The target is the TY-Chap central domain-containing protein from Fimbriimonas ginsengisoli.

Target sequence: MMTKGEIYTTYLLDEGYRPKTDEDGDIVFKYEGMTYILFVAEKDPEYFRLAKFLDAEGCDQTAAMVTCNDVNRQYKAAKATWKNDTIVVSVELFFGEISQFIPVFPRLLDIVDQVSREISDKLGN

Starting antibody Fv, numbered sequentially along each chain: VH: QVQLVQSGAEVRKPGASVKVSCKASGDDFSKSYISWVRQAPGQGLEWMGSIMQGRRDLAYAQKFQGRVTITADESTSTAYMELSSLRSEDTAIYYCARSEYKKFGYDSWGKGTLVTVSS VL: DIQMTQSPSTLSASIGDRVTITCRASEGIFIILAWYQQKPGKAPKLLIYKASTLQSGAPSRFSGSGSGTDFTLTISSLQPDDFATYYCQQDILWSVTFGGGTKLEIK

In silico complex, binder last:
Amino acid sequence: MMTKGEIYTTYLLDEGYRPKTDEDGDIVFKYEGMTYILFVAEKDPEYFRLAKFLDAEGCDQTAAMVTCNDVNRQYKAAKATWKNDTIVVSVELFFGEISQFIPVFPRLLDIVDQVSREISDKLGN
Amino acid sequence: QVQLVQSGAEVRKPGASVKVSCKASGDDFSKSYISWVRQAPGQGLEWMGSIMQGRRDLAYAQKFQGRVTITADESTSTAYMELSSLRSEDTAIYYCARSEYKKFGYDSWGKGTLVTVSS
Amino acid sequence: DIQMTQSPSTLSASIGDRVTITCRASEGIFIILAWYQQKPGKAPKLLIYKASTLQSGAPSRFSGSGSGTDFTLTISSLQPDDFATYYCQQDILWSVTFGGGTKLEIK
Repeated sequence: MMTKGEIYTTYLLDEGYRPKTDEDGDIVFKYEGMTYILFVAEKDPEYFRLAKFLDAEGCDQTAAMVTCNDVNRQYKAAKATWKNDTIVVSVELFFGEISQFIPVFPRLLDIVDQVSREISDKLGN
Repeated sequence: QVQLVQSGAEVRKPGASVKVSCKASGDDFSKSYISWVRQAPGQGLEWMGSIMQGRRDLAYAQKFQGRVTITADESTSTAYMELSSLRSEDTAIYYCARSEYKKFGYDSWGKGTLVTVSS
Repeated sequence: DIQMTQSPSTLSASIGDRVTITCRASEGIFIILAWYQQKPGKAPKLLIYKASTLQSGAPSRFSGSGSGTDFTLTISSLQPDDFATYYCQQDILWSVTFGGGTKLEIK
């Protein structure tokens, strides 16, 4: 029986990513020059979370929060939140079996990428 | 099979720069990582950096950060490596090597370009 | 940076011997490991990728094993063409390091 982390790592290796497990047990990989985190959360077997962290240092707090709210209203499955000069863009879903992420992973990654680009554009980056 | 043709040998003085080219022929350049690996006389292999235009991925070894610039021109299927602020210890054979992004290994290598740095 | 430690640095062996070369990573690299053969004056040649997958055209007497941090390249019956230097390579997060090499010499 494969662990959740093993399921994620096997998929990423098969698709040609070069993943690394960080000190918290989460999986880090690069896509199109940008760093993504696939949170493992072994104790929550149905939960899937893929995220990208944006540097929002120097951004106006009100503008950042409004921008996050705007994208949260526009995109399926995506969540953008601002805290302490960082915007976290994530896709957070529950699957009946975690391996069910596989057929939709390219779309989920694209959603995180698209949301991240829109936030950067709106905040003048 | 991907074939990699590198530019010819170079001689430079300390402090100068050198730019080596690597022309790929064969399959889809956009699905290839082109890596630069050097080997000083009698020494092992040392990775310098890699580029994949199709995924806009670019990585440099920390040792060379700030001195190396790697670029690619997809229209000519050519990658370039430029090393600046040359020192005598940069004397080496500079290889380009190719990997398909799912494979994890360099399955094609250029013949190498000797770069000699001397006063 | 992930350090790759190869051992031994030099190995003497006879034709027909079973030869084993090891490579240890300073951190877990899953199976993101390749093995290369290099002869003097020539570019390296890929033998094994993904730790254990034999490259097309590589002799079947070569095999690789391991995952995580400890990896092994094995030559089941050494041939004259196998006297060369061997390198391992990891590629985590597209940040590559090579082992220091193992020179395989005729006894």

All structures and binding outcomes here are computed predictions, and none has been measured.

What happens when VH Met52Tyr (CDR-H2), VH Phe104Pro (CDR-H3) and VL Trp94Phe (CDR-L3) are made together?

Result: Predicted affinity rises, and this design becomes the parent. VH Pro104 keeps target Leu13 and Arg18 but releases Gly16, while VL Phe94 adds target Tyr17 to its Arg18 contact. Neither residue at VH 52 touches the target steadily. No single substitution can be credited.

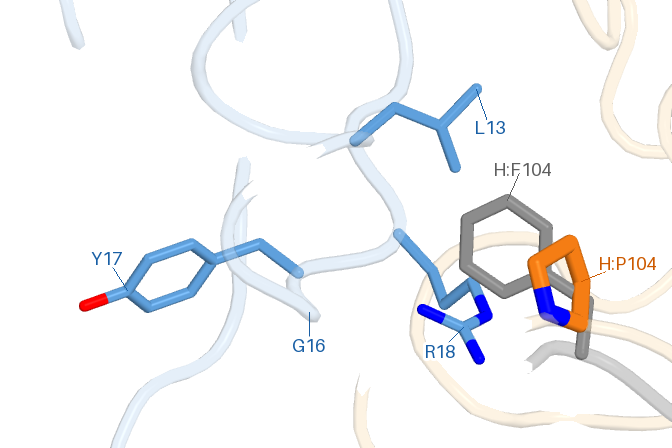
VH Phe104Pro near target Leu13, Gly16, Tyr17 and Arg18, with the old side chain gray, the new one orange and the target blue. Each close-up shows one of several predicted models, with close polar atoms joined by dashes; the discussion ignores those that don't recur across predictions.

Can CDR-H3 trade one positive charge for another, with VH Lys102Arg?

Result: The variant underperforms in silico, so lysine stays. Arginine still rests against target Glu15 but loses lysine's salt bridge to it, suggesting that the charge's placement matters.

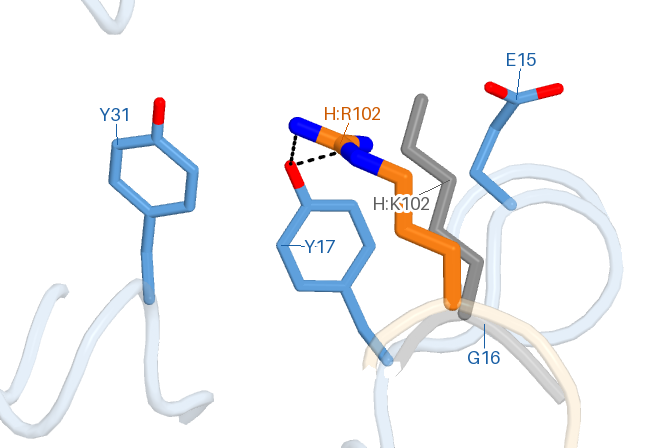
VH Lys102Arg near target Glu15, Gly16 and Tyr17, with the old binder laid onto the new pose.

What does trimming one carbon from CDR-L3 with VL Ile92Val do?

Result: Predicted affinity rises, giving a new parent. Both side chains lie against target Lys20. Elsewhere, VL Phe94 reaches target Lys30 and VH Arg55 hydrogen-bonds to the target's Gly16 backbone, so the smaller residue may let the loops settle closer.

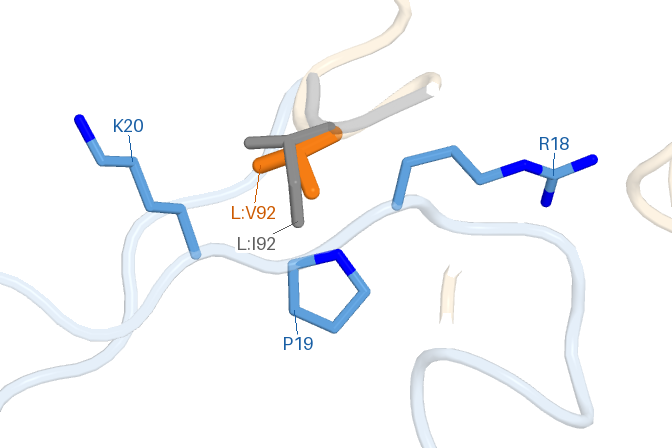
VL Ile92Val beside target Arg18, Pro19 and Lys20.

How do VH Tyr101Met, VH Lys102Thr and VL Phe94Thr fare together?

Result: Predicted affinity falls sharply, and the parent stands. No reliable pose emerges, so the new contacts are unknown. The step removes the charge paired with target Glu15 and the VL ring against target Tyr17, Arg18 and Lys30. Either could matter, whereas VH Tyr101 only grazed the surface.

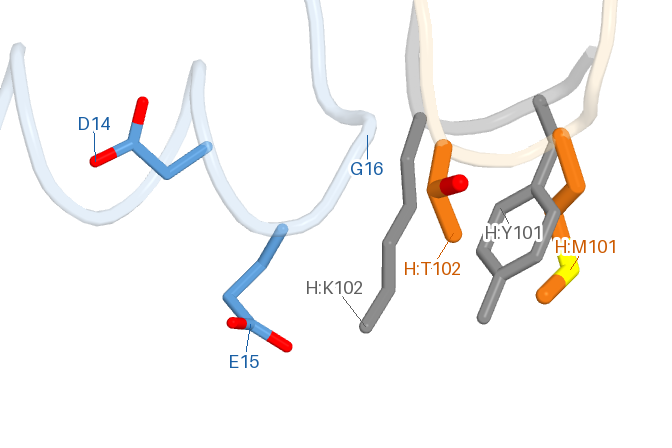
VH Tyr101Met and Lys102Thr near target Asp14, Glu15 and Gly16, with the variant laid onto the parent's pose.

What if CDR-H3 takes a small acid, VH Tyr101Asp?

Result: This design outperforms in silico and is the next parent. The pose shifts, and the loosely held tyrosine gives way to a residue that hydrogen-bonds through its backbone to target Arg18 and also bonds to the target's Glu32 backbone. VH Tyr52 now meets target Glu32 and Gly33. These gains apparently outweigh having aspartate near Glu32's negative charge.

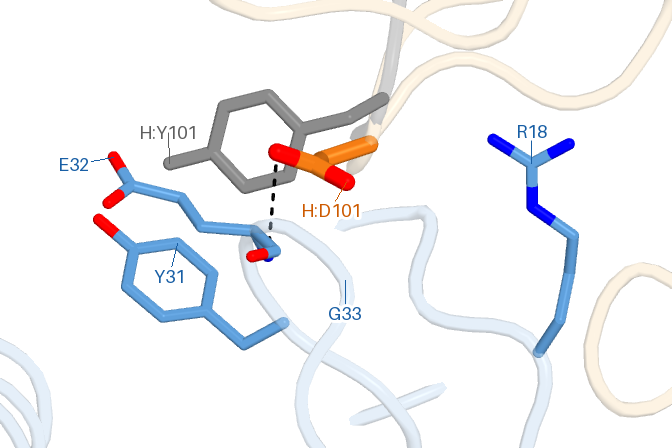
VH Tyr101Asp near target Arg18, Tyr31, Glu32 and Gly33, with the old binder laid onto the new pose.

How does CDR-L1 respond to the larger side chain of VL Ile32Trp?

Result: Predicted affinity drops steeply, and isoleucine is retained. Tryptophan touches target Leu13 and Arg18 but loses Pro19, and the VH Lys102 salt bridge to target Glu15 breaks. The ring is probably too bulky for this spot.

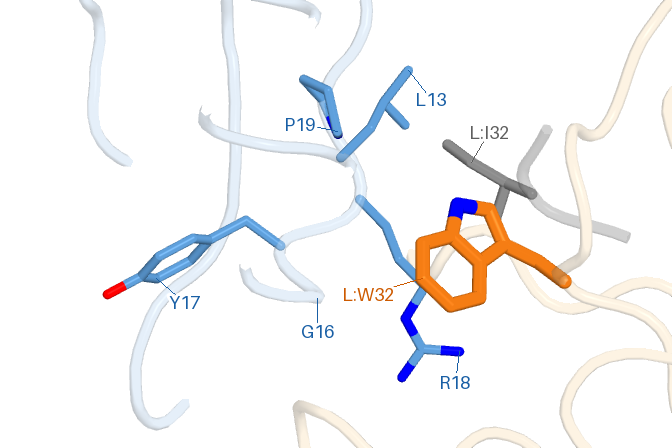
VL Ile32Trp among target Leu13, Arg18 and Pro19.

What comes of exchanging charge for a ring in CDR-H2, with VH Asp57Tyr?

Result: Predicted affinity holds level, and the parent is kept. Tyrosine covers target Lys30 and Gly33 as aspartate did, without the salt bridge to Lys30. Its new packing may compensate.

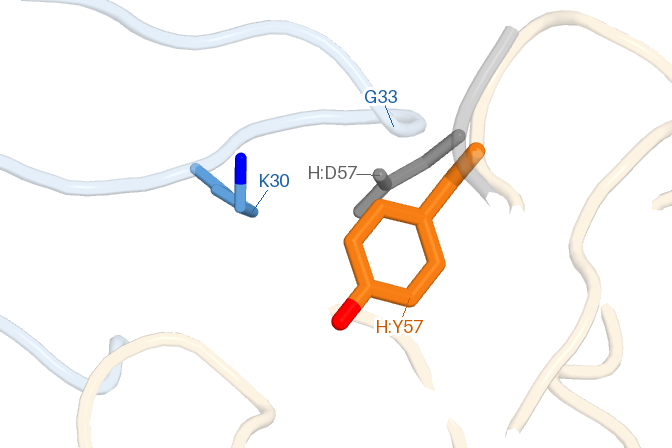
VH Asp57Tyr beside target Lys30 and Gly33.

Does a more polar ring in CDR-L1, VL Phe30His, make a difference?

Result: The two designs perform alike in silico, so phenylalanine remains. Either ring sits on Thr9 and Leu13 of the target's helix, which seems tolerant of the added polarity.

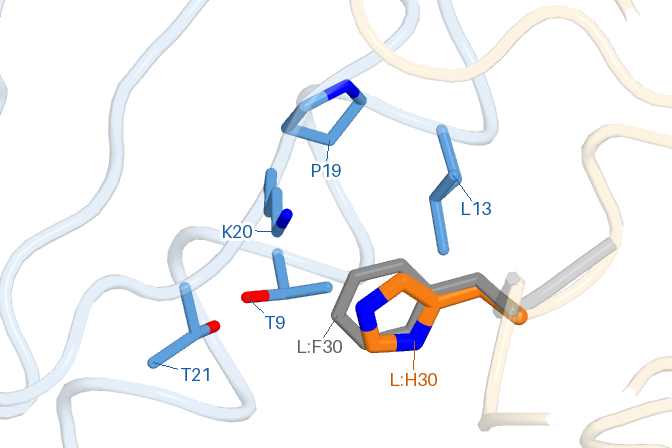
VL Phe30His near target Thr9 and Leu13.

What does shortening a CDR-L3 side chain with VL Leu93Val do?

Result: The variant underperforms badly in silico and is dropped. Leucine lies across target Lys20, Val28 and Phe29, with a backbone-to-backbone hydrogen bond to Arg18. Of these, valine keeps only Phe29, while adding Lys30. Its shorter, branched shape probably cannot span the strands while holding the backbone in place.

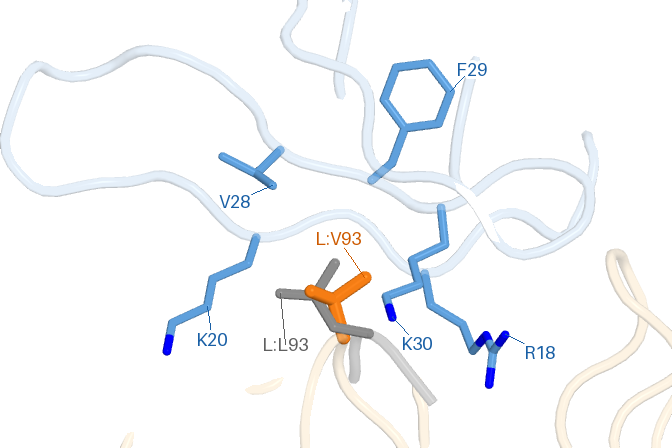
VL Leu93Val near target Arg18, Lys20, Val28, Phe29 and Lys30.

What about VL Leu93Gln together with VH Tyr52Met and VH Gln53Pro in CDR-H2?

Result: Predicted affinity falls, leaving the parent in place. Glutamine preserves leucine's contacts, though it is more polar. VH Met52 keeps target Glu32 but loses Gly33, and VH 53 makes no steady contact either way. The cost cannot be assigned to one substitution.

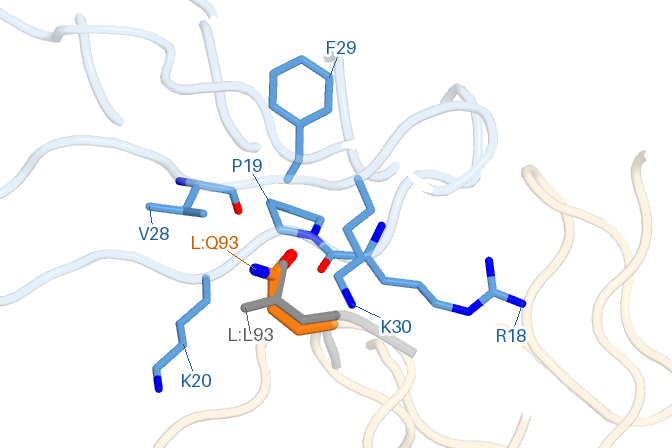
VL Leu93Gln near target Arg18, Lys20, Val28 and Phe29.

How does VL Lys50Asn in CDR-L2 compare?

Result: Predicted affinity is about the same, and the parent continues. Lysine hydrogen-bonds to the target's Asp14 backbone, whereas the shorter asparagine merely brushes target Leu13. That bond appears dispensable.

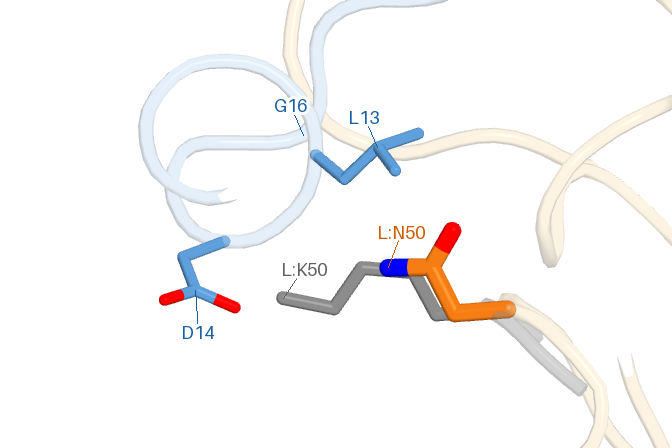
VL Lys50Asn near target Leu13 and Asp14.

What follows from VH Arg56Tyr in CDR-H2?

Result: Predicted affinity barely moves, so arginine stays. It forms salt bridges with target Glu32 and Asp113 and lies against Gly33 and Met34, whereas tyrosine makes no steady contact. Relief of repulsion from target Arg117 might offset the loss, but the contacts do not really explain the tie.

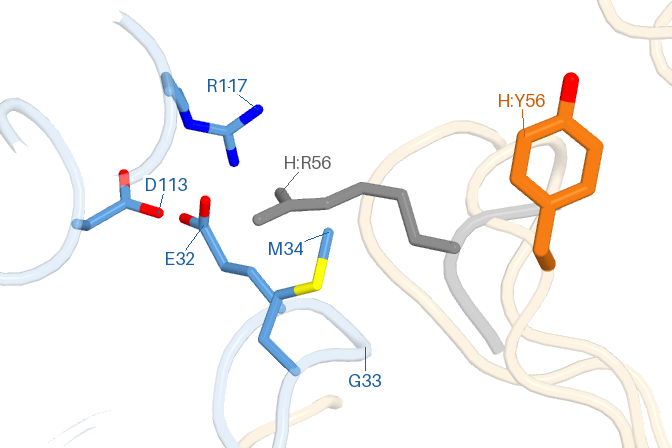
VH Arg56Tyr near target Glu32, Met34, Asp113 and Arg117.

How does the combination of VH Arg56Lys, VH Lys102Tyr and VL Lys50Arg perform?

Result: It underperforms by a wide margin in silico and is set aside. VL Arg50 keeps the bond to target Asp14, VH Lys56 disengages, and VH Tyr102 only skims target Glu15. Since disengaging VH 56 was tolerated before, the lost Glu15 salt bridge is a plausible cause, though not an isolated one.

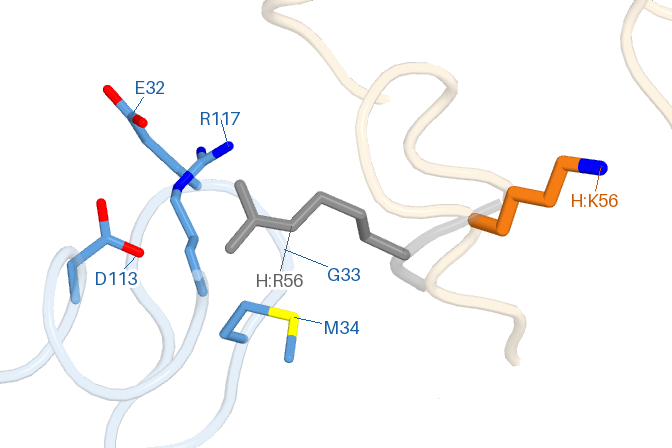
VH Arg56Lys near target Glu32, Met34, Asp113 and Arg117.

What if VH Tyr52Phe, VH Asp101Pro and VH Pro104Phe arrive together?

Result: Predicted affinity falls, and none is carried forward. VH Phe104 adds target Leu13, but VH Phe52 leaves target Glu32 and Gly33. VH Pro101 keeps the backbone bond to target Arg18 while losing Glu32. A looser hold on the Glu32 loop may be responsible.

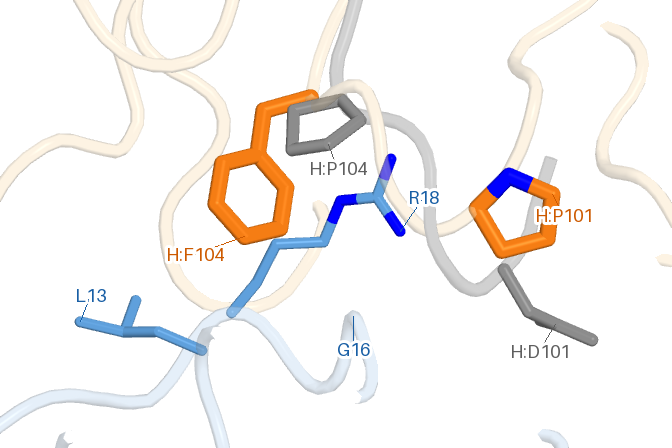
VH Asp101Pro and Pro104Phe near target Leu13, Gly16 and Arg18, with the old binder laid onto the new pose.

What does adding a side chain to CDR-H3 with VH Gly105Gln do?

Result: The variant matches the parent in silico and is not adopted. Glutamine hydrogen-bonds to target Arg18, which glycine hardly reached, but VH Asp101 loses its own bond to Arg18. The changes may cancel.

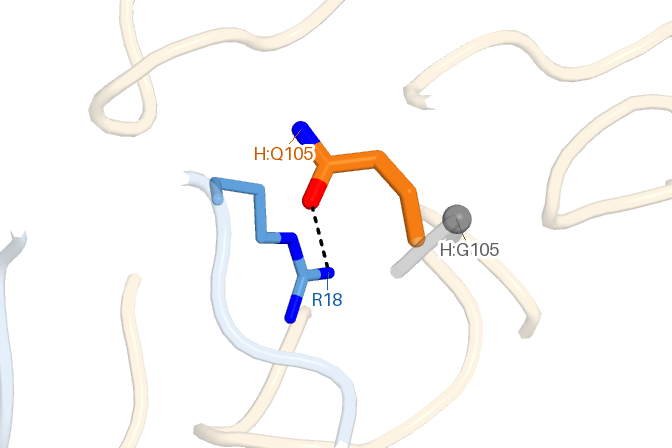
VH Gly105Gln beside target Arg18.

How does CDR-L3 take VL Phe94Pro?

Result: A large fall in predicted affinity leaves the parent unchanged. Phenylalanine presses against target Arg18 and Lys30, while proline only grazes target Lys20. Losing a broad ring against those long side chains probably hurts, and proline may also distort the loop.

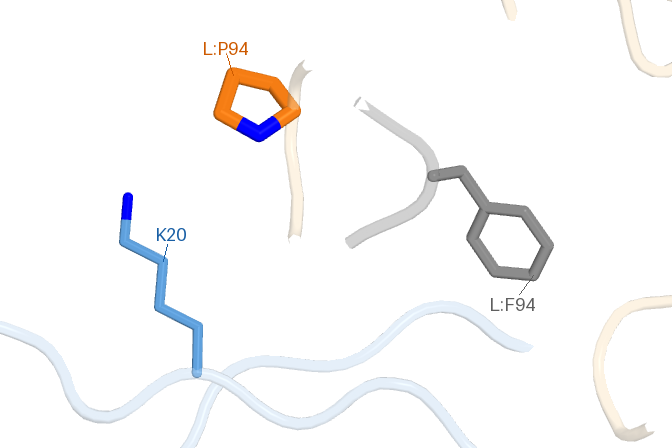
VL Phe94Pro near target Lys20, with the old binder laid onto the new pose.

The best design carries VH Met52Tyr, Tyr101Asp and Phe104Pro with VL Ile92Val and Trp94Phe. It far outperforms the start in silico, with a confidently predicted interface.

Final sequence: VH: QVQLVQSGAEVRKPGASVKVSCKASGDDFSKSYISWVRQAPGQGLEWMGSIYQGRRDLAYAQKFQGRVTITADESTSTAYMELSSLRSEDTAIYYCARSEDKKPGYDSWGKGTLVTVSS VL: DIQMTQSPSTLSASIGDRVTITCRASEGIFIILAWYQQKPGKAPKLLIYKASTLQSGAPSRFSGSGSGTDFTLTISSLQPDDFATYYCQQDVLFSVTFGGGTKLEIK

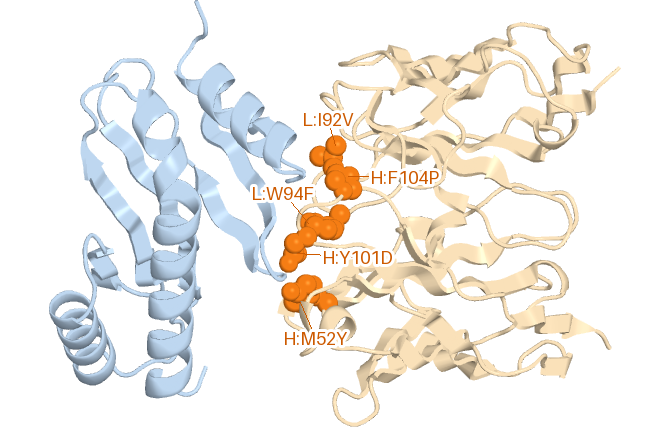
The final complex, with the target pale blue, the binder pale orange and side chains that differ from the start as orange spheres.

The predictions favor a binder that surrounds target Arg18 and covers the neighboring strands. In VL, that means Asp91 pairing with Arg18, a small Val92 on target Lys20, Leu93 reaching target Val28 and Phe29, an aromatic ring at 94 and a compact Ile32 against target Leu13. In VH, they favor Asp101 linking target Arg18 and Glu32, and Lys102 pairing with target Glu15. VH Tyr52 and Pro104 suit the model too, though neither was tested alone.

VH 56, 57 and 105 and VL 30 and 50 each tolerate a replacement without predicted gain. The predictions argue against tryptophan's bulk at VL 32, valine at VL 93, proline at VL 94 and replacing VH Lys102, even with arginine.